# Reshaping a minibinder at the sheet edge of LptA

The binder covers an exposed β-strand of LptA, a periplasmic lipopolysaccharide transport protein of Gammaproteobacteria, along with an adjoining patch of aliphatic and aromatic side chains and a nearby loop.

Target sequence: MAWALPEDRDLPVDIVSDTGEYFQEEGYGIYTGNVVLTQGTLEIKADKATFYLKEGALDYVVAESLQKGKLIKIKYLPNHDDPWVFGEGKTLHYYPNKELLTLLTNAEVIQANDVVKAEQIDYRLDTKKVTASRSKKEQIKITIQTGKGAK

Starting binder, 69 residues: MIFRGRVRRSKFKEFRKLVRRLGKRFKLLLLARKEDEDYIVFEIFVGNDYPLSEEDFEEIERELEKVAQ

The predicted pose of the binder on its target:
């Protein structure tokens, strides 16, 4: 029996922008202008990204929209035979080692005809699940499976 | 560990494909930004849980030099 499951978090990452700076001693950088982060089929487009390295690997990213009316754009293919997942929001937190994406403010995730809008949307890359949260003293949580889990 | 250099903007797509191919064998992080209208400056990191042999380091360097400066 095959034991191996794909480990998407080990796929190479690139972060490309118009301008930016990496602070080697501090272990972080700030890229601005047409920022694109890519890892496998995951693509994140933003105006600004602050990223942190730990032991030579990407540890944490905060992506932001800096323009009124403009949102961060995300796309991801959960499995080859699934529809693409598209996401939007004003701020994004990406934790590669946790395989977790968190969209904040005007967050929206779409797959085919399924649309989720919330103040916070968490997407688990490992389980392929979307969890939406909205709070006014109470959270309303909606979880949607976006693809079949790895076997 | 880090590799630094620059690549012509006209060759950047080829460069990204090369880095992604190498990244399947090595855990690579590519950071790239525009230097000017002609060039893109890059830094490539290798995770510490993937120690490179001298042969691996030289192989990566040799491959990158085919496309970048």
């Amino acid at each position: 029996m095959a034991w191996a499951l794909p480990e998407d978090r080990d796929l190479p990452v690139d972060i490309v922008s118009d301008t930016g700076e990496y602070f080697q001693e501090e272990g972080y950088g700030i890229y601005t202008g047409n920022v694109v982060l890519t890892q496998g089929t995951l693509e994140i487009k933003a105006d600004k990204a602050t990223f942190y390295l730990k032991e030579g690997a990407l540890d944490y990213v905060v992506a932001e929209s800096l323009q009124k009316g403009k949102l961060i754009k995300i796309k991801y293919l959960p499995n080859h035979d699934d529809p693409w997942v598209f996401g939007e929001g004003k701020t994004l937190h990406y934790y590669p080692n946790k395989e977790l994406l968190t969209l904040l403010t005007n967050a929206e995730v779409i797959q085919a005809n399924d649309v989720v809008k919330a103040e916070q949307i968490d997407y688990r890359l490992d389980t392929k699940k979307v969890t939406a949260s909205r709070s006014k003293k109470e959270q309303i949580k909606i979880t949607i499976q976006t693809g079949k889990g790895a076997k | 560990m880090i590799f630094r250099g620059r690549v012509r903007r006209s060759k950047f797509k080829e460069f990204r494909k090369l880095v992604r191919r190498l990244g399947k064998r090595f855990k690579l992080l590519l950071l790239a930004r525009k230097e000017d209208e002609d060039y893109i400056v890059f830094e490539i990191f290798v995770g510490n849980d993937y120690p490179l042999s001298e042969e691996d380091f030289e192989e990566i360097e040799r491959e990158l030099e085919k496309v970048a400066q």

Every structure and binding effect here is computed, and nothing has been measured.

The binder's second strand extends the target's sheet, with L28, L30, A32 and K34 making backbone hydrogen bonds to target V13, I15, S17 and D18. The intervening side chains, L29, L31 and R33, rest on the target's surface. The binder's first helix brings two arginines to target D14, while its third strand and the following loop cover target Y22, L53, E55 and G56.

## Step 1: R16->H/A32->D/F45->M

Given R16->H/A32->D/F45->M, predicted binding drops sharply, and the starting design stays. The variant cannot be placed reliably on the target. Previously, R16 forms a salt bridge with target D14, A32 sits against target V16, and F45 covers target Y22, L53 and G56. A carboxylate in the paired strand may be costly, but any of the three could contribute.

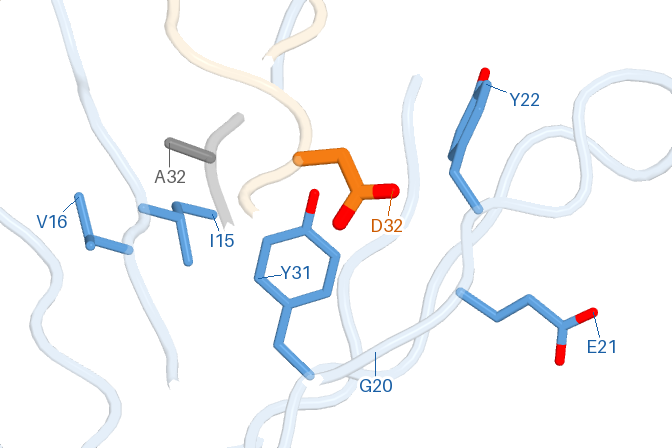
A32->D on the earlier design's pose, with the old side chain gray, the new one orange, and target I15, V16, Y22 and Y31 blue. Throughout, dashed lines are the polar contacts of just the one model drawn; the text goes by what most predictions agree on, which may be fewer bonds.

## Step 2: R4->Y/L31->N/E43->Q

R4->Y/L31->N/E43->Q is predicted to impair binding severely and is discarded. No dependable pose emerges. R4 gives up its hydrogen bond to target Q24, while E43 only grazes target Y22 to begin with. I suspect L31->N most, since it puts a polar amide among target I15, Y22, Y31 and F51.

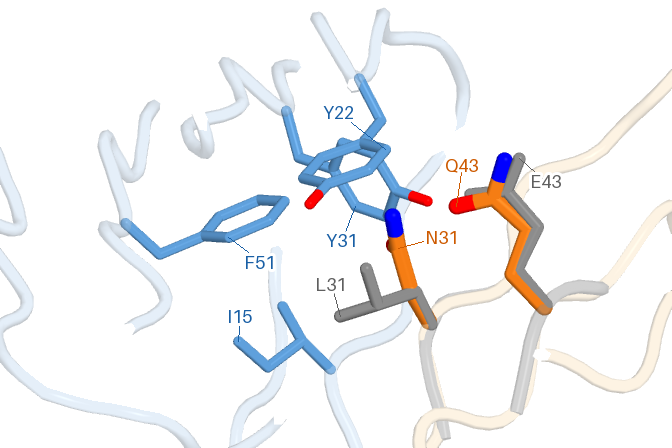
L31->N/E43->Q on the earlier design's pose, beside target I15, Y22, Y31 and F51.

## Step 3: I2->V/I40->Y/G47->S

Built from the starting design, I2->V/I40->Y/G47->S is the stronger predicted binder and becomes the best design so far. On the third strand, Y40 reaches target V16, where isoleucine has no lasting contact. Position 2 stays off the interface, S47 only brushes the target loop, and binder R20 gains a hydrogen bond to target T38. The added aromatic packing is a plausible cause, though it is not isolated.

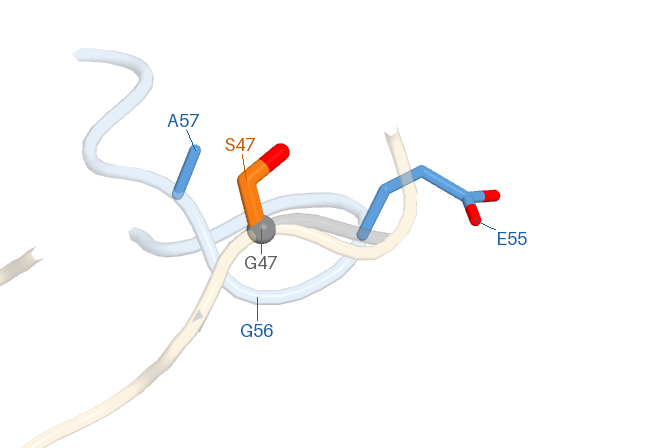
G47->S beside target E55, G56 and A57.

## Step 4: K27->R/L29->Y/R33->Q

With K27->R/L29->Y/R33->Q, modelled binding falls steeply, so none is kept. R27 preserves the salt bridge to target D10. Y29 trades contact with target I15 and L53 for A57 and a hydrogen bond to the L58 backbone, while Q33 leaves target Y31. Binder N48 also loses its backbone bond to target E55, suggesting that the bulky tyrosine disturbs the fit against that loop.

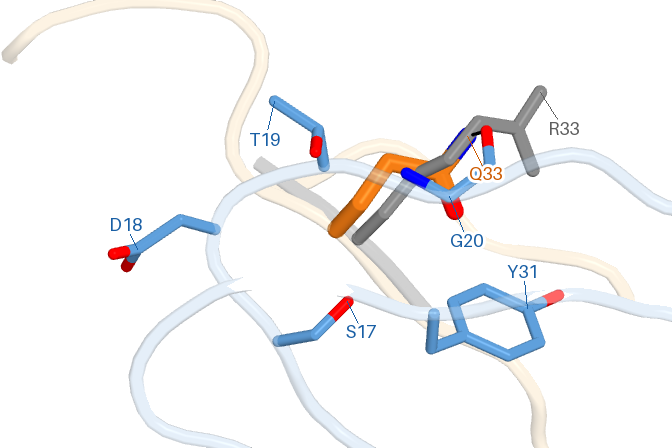
R33->Q beside target T19, G20 and Y31.

## Step 5: K34->A/Y40->I

K34->A/Y40->I is expected to weaken binding and is dropped. A34 keeps the backbone pairing but cannot form the salt bridge to target D18, and I40 no longer reaches target V16. This fits a useful role for the tyrosine, although the two losses are confounded.

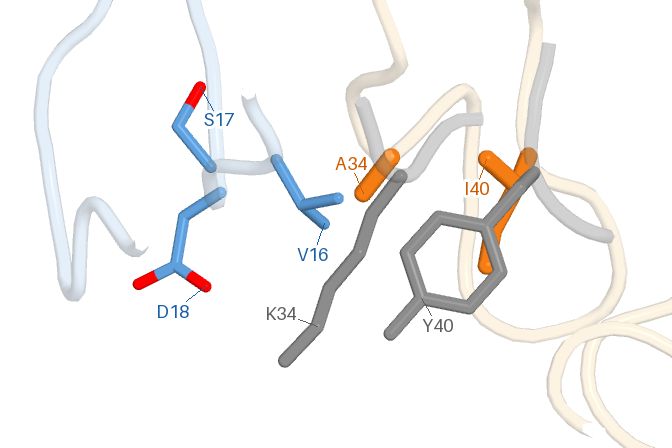
K34->A/Y40->I beside target V16, S17 and D18.

## Step 6: F45->I/N48->K

The F45->I/N48->K variant is computed to bind more strongly than the best design so far, and replaces it. I45 holds target Y22 and L53 and adds G56, while K48 retains the backbone bond to target E55. Binder E43 now rests against target Y22. The smaller side chain may fit more snugly, and lysine may suit the acidic loop, though no salt bridge appears.

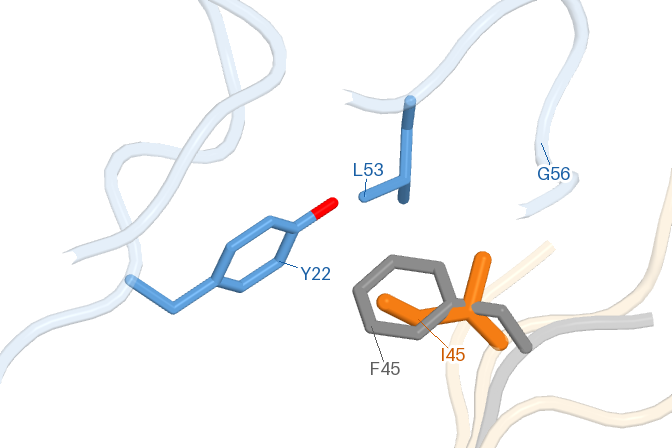
F45->I beside target Y22, L53 and G56.

## Step 7: K34->A/I45->F/K48->N/F57->V

Predicted binding drops with K34->A/I45->F/K48->N/F57->V, which is set aside. The previous step is reversed: position 45 loses target G56 and E43 loses target Y22, although N48 adds a hydrogen bond to target E55. The salt bridge to target D18 also goes. Position 57, in the binder's second helix, has no lasting target contact, so any effect there is presumably indirect.

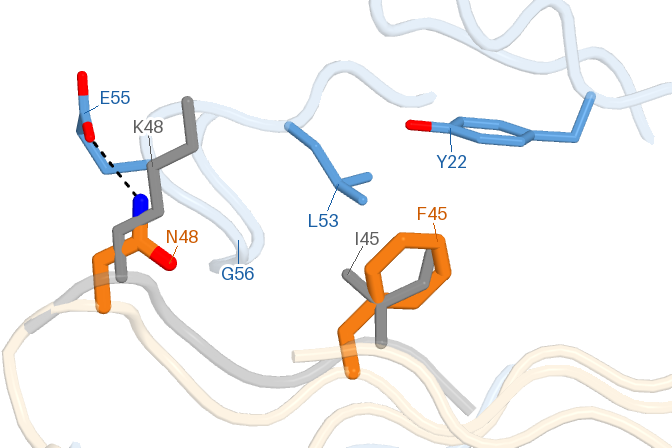
I45->F/K48->N beside target Y22, L53, E55 and G56.

## Step 8: R4->V/I45->V

R4->V/I45->V makes essentially no difference to predicted binding and is not adopted. V45 touches target Y22, L53 and G56 just as isoleucine does. The hydrogen bond from R4 to target Q24 disappears, and binder V2 settles against that glutamine instead. The arginine therefore looks replaceable.

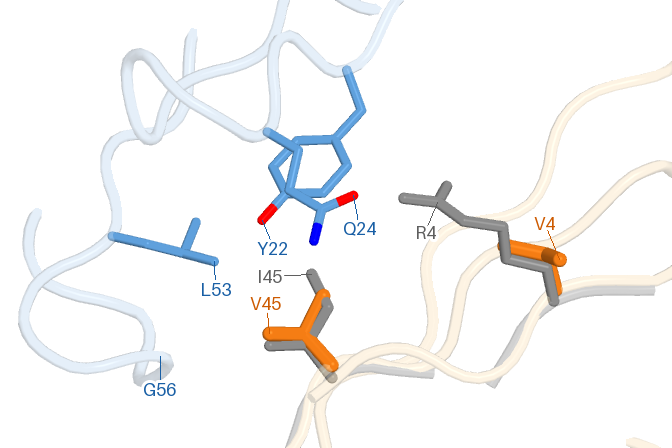
R4->V/I45->V beside target Y22, Q24, L53 and G56.

## Step 9: K27->Y/L31->Q/R33->E/K48->R

Built from the best design so far, K27->Y/L31->Q/R33->E/K48->R is a far weaker predicted binder and is discarded. Its placement is too uncertain to read contacts. Again an amide replaces L31 in the hydrophobic patch, a likely liability, while the charge reverses at position 33, over target T19, G20 and Y31.

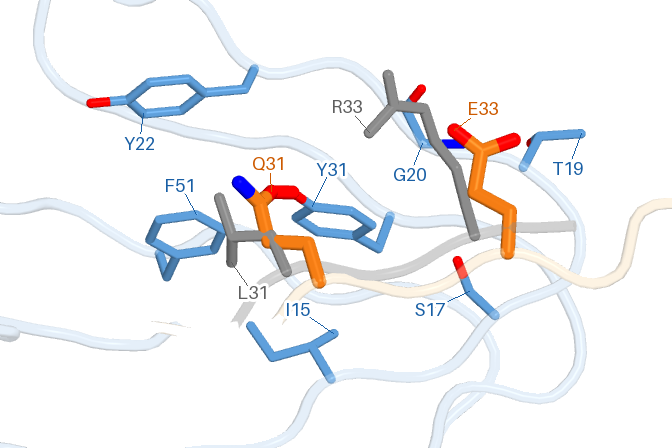
L31->Q/R33->E beside target I15, T19, G20, Y22, Y31 and F51.

## Step 10: L30->I/R33->L

Given L30->I/R33->L, computed binding drops a long way, and neither is kept. I30 preserves the backbone bonds to target V13 and I15. L33 still packs but lacks arginine's hydrogen bonds to target G20 and Y31. Binder K34 loses its backbone bond to target D18, and E43 leaves target Y22. One or both new shapes may loosen the end of the paired strand.

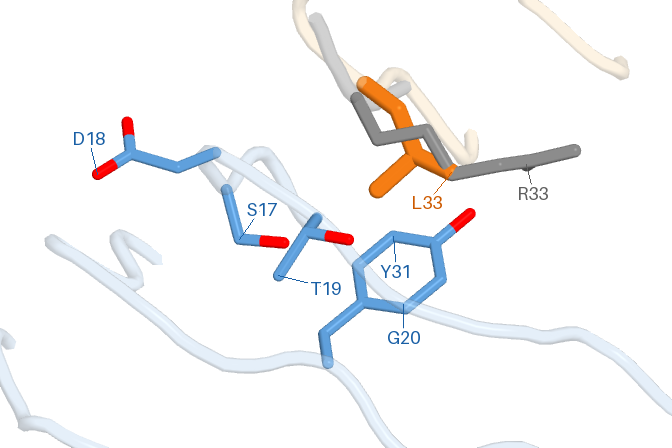
R33->L beside target S17, T19, G20 and Y31.

## Step 11: L28->A/L29->Q/R33->V

L28->A/L29->Q/R33->V is predicted to impair binding greatly and is rejected. All three lie in the pairing strand, and no convincing complex forms. L29 normally nestles among target V13, I15, L53 and L58, where glutamine would probably shed water without finding polar partners.

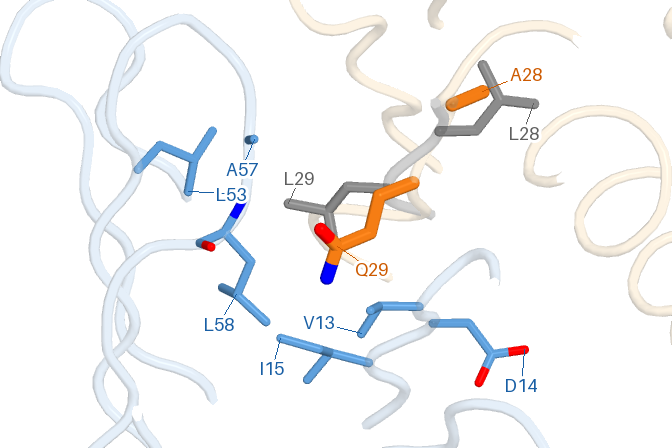
L28->A/L29->Q on the earlier design's pose, beside target V13, I15, L53 and L58.

## Step 12: L30->P/R33->Q/E43->L/S47->A

The L30->P/R33->Q/E43->L/S47->A variant is modelled as much weaker than the best design so far, which stands. There is no trustworthy pose, but chemistry points to proline. L30 pairs through its backbone with target V13 and I15, and proline lacks the amide hydrogen that full pairing requires.

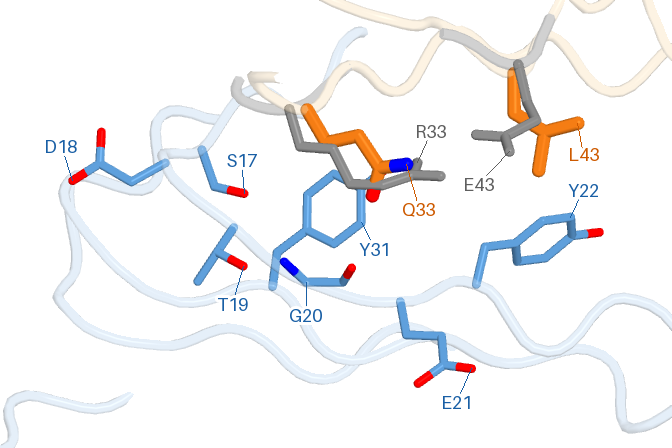
R33->Q/E43->L on the earlier design's pose, beside target T19, G20, Y22 and Y31.

## Step 13: R20->T/E43->R

Expected binding falls sharply with R20->T/E43->R, and the pair is dropped. In the first helix, T20 loses arginine's links to target D14 and T38, while R43 only skims target Y22. The binder shifts, and its R33 leaves target Y31. A new positive charge on the neighboring strand might displace R33, but the two substitutions cannot be separated.

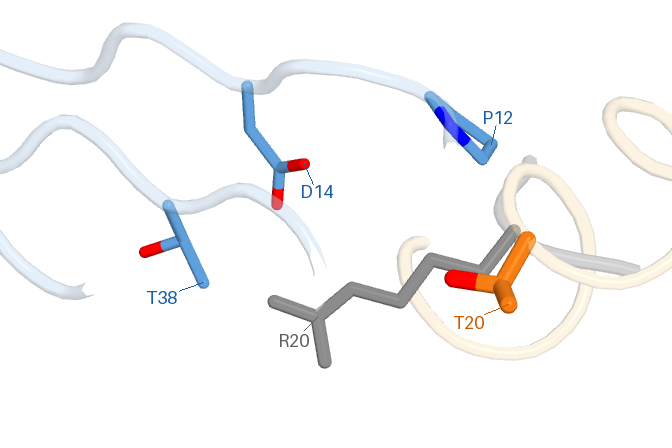
R20->T beside target P12, D14 and T38.

## Step 14: L28->A/S47->E

L28->A/S47->E is predicted to weaken binding and is not kept. E47 gains contact with target A57, but A28 loses the backbone bond to target V13. Binder L29 and R33 also lose target L53 and Y31, respectively. Alanine's modest preference for strands may let the pairing fray.

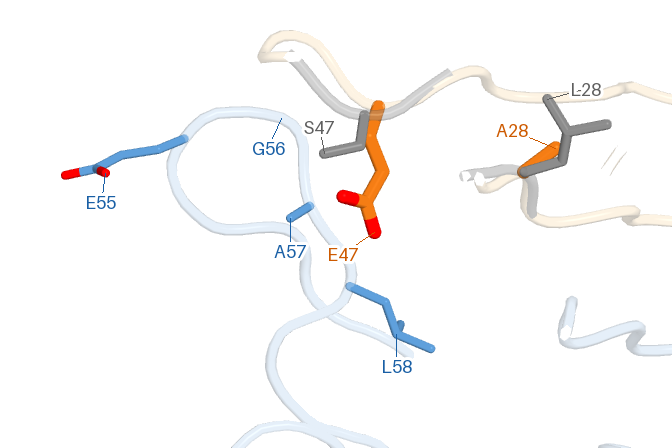
L28->A/S47->E, with target E55, G56, A57 and L58.

## Step 15: K13->P/R16->K/L28->V/V46->I

Built from the best design so far, K13->P/R16->K/L28->V/V46->I is the stronger predicted binder, and all four carry forward. V28 keeps the backbone bond to target V13, and neighboring K27 gains contact with target A57 and a hydrogen bond to target N97. P13 stays off the interface, and I46 only grazes target G56. Surprisingly, both K16 and R20 lose the salt bridges to target D14 and hydrogen bonds to T38. Strand-favoring valine may steady the pairing, but the contacts alone do not explain the gain.

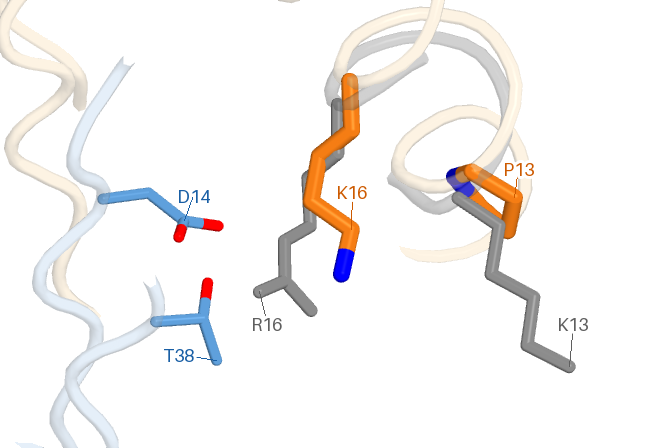
K13->P/R16->K, with target D14 and T38.

## Step 16: R4->Q/K27->Y/L29->K/R33->K

With R4->Q/K27->Y/L29->K/R33->K, predicted binding plunges, and the set is discarded. The variant has no well-defined position on the target. K29 would bury a charge among target V13, I15, L53 and L58, and Y27 cannot keep the salt bridge to target D10. Either could be expensive.

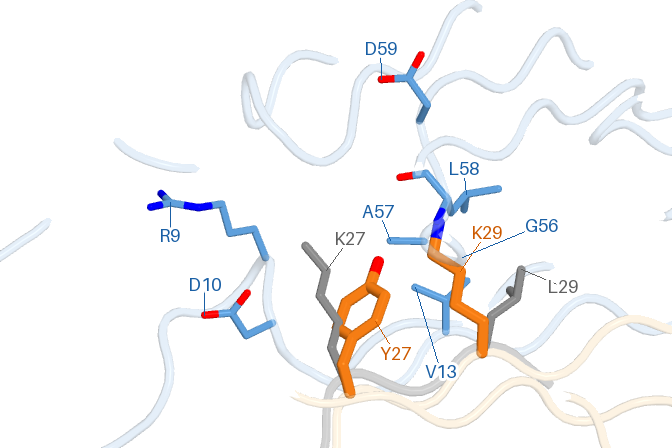
K27->Y/L29->K on the earlier design's pose, beside target D10, V13, A57 and L58.

## Step 17: L29->V/L30->H/I45->Q

L29->V/L30->H/I45->Q is computed to impair binding heavily and is left behind. V29 picks up target A57 but no longer reaches I15 or L58. Q45 exchanges its packing for a hydrogen bond to target Y22, and K27 loses target N97. H30 keeps the pairing and adds a hydrogen bond to target D14. The new polar bonds apparently cannot repay the lost hydrophobic contact.

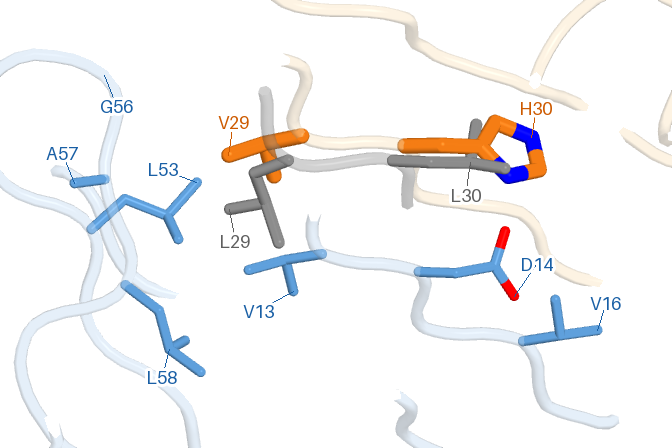
L29->V/L30->H beside target V13, D14, L53, A57 and L58.

## Step 18: R33->A/K34->A/E43->N

The R33->A/K34->A/E43->N variant is predicted to be about as strong as the best design so far, which stays. A33 still touches target T19 and Y31, A34 keeps its backbone bonds, and N43 rests on target Y22. The hydrogen bond to target Y31 and salt bridge to D18 vanish, as do L29's contacts with target L53 and L58. At this end of the strand, the backbone seems to matter more than the long side chains.

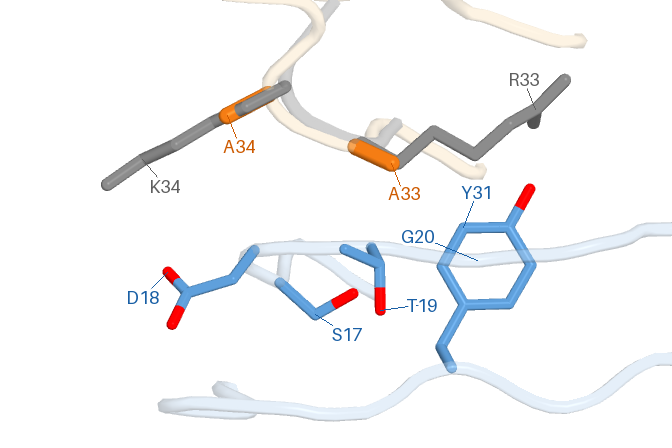
R33->A/K34->A beside target S17, D18, T19, G20 and Y31.

## Step 19: R33->A/D49->E/K66->E

Given R33->A/D49->E/K66->E, modelled binding stays about level, and nothing is adopted. A33 again touches target T19 and Y31, loop residue E49 just brushes target E55, and E66 in the second helix makes no lasting contact. Binder K27 loses target N97 and L29 loses target L58, with little apparent cost. R33 again looks dispensable when alanine replaces it.

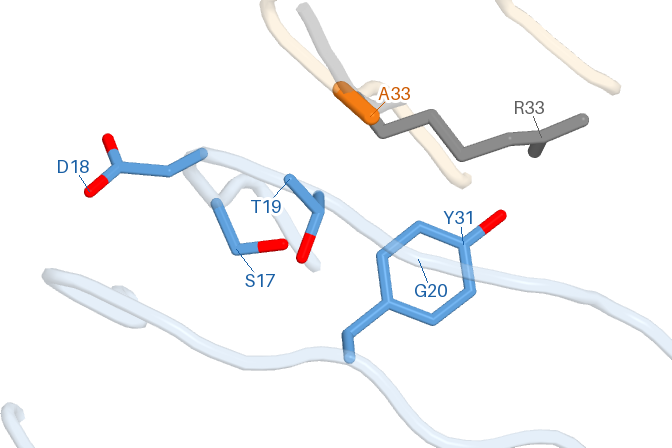
R33->A beside target T19, G20 and Y31.

## The final design

The overall best comes from step 15 and carries I2->V/K13->P/R16->K/L28->V/I40->Y/F45->I/V46->I/G47->S/N48->K. It is predicted to bind far better than the starting design, with a confidently modelled interface.

Final sequence: MVFRGRVRRSKFPEFKKLVRRLGKRFKVLLLARKEDEDYYVFEIIISKDYPLSEEDFEEIERELEKVAQ

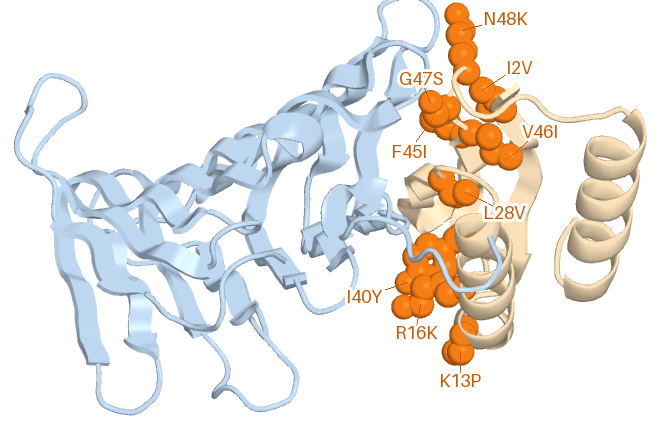
The final complex, with the target pale blue, the binder pale orange, and side chains that differ from the start as orange spheres.

## What LptA wants from a binder

The predictions favor an unbroken strand at binder positions 28 to 34, paired with target V13 to D18. The preferred version has valine at 28, leucine at 30 and alanine at 32, with leucines at 29 and 31 filling the patch formed by target V13, I15, Y22, Y31, F51, L53 and L58.

Around that strand, they favor isoleucine or valine at 45 against target Y22 and L53, tyrosine at 40 over target V16, lysine at 27 near target D10, and a backbone bond from 48 to target E55. The charged side chains at 4, 16, 33 and 34 appear negotiable, although alanine is the only replacement at 33 seen without a predicted loss.

They argue against polar or charged residues at 29, 31 and 45, resizing L29, alanine at 28, proline at 30, aspartate at 32, and the combination R20->T/E43->R. Because the substitutions come in groups, these assignments are inferences. The best supported is to preserve the strand pairing and keep the side chains buried beside it hydrophobic.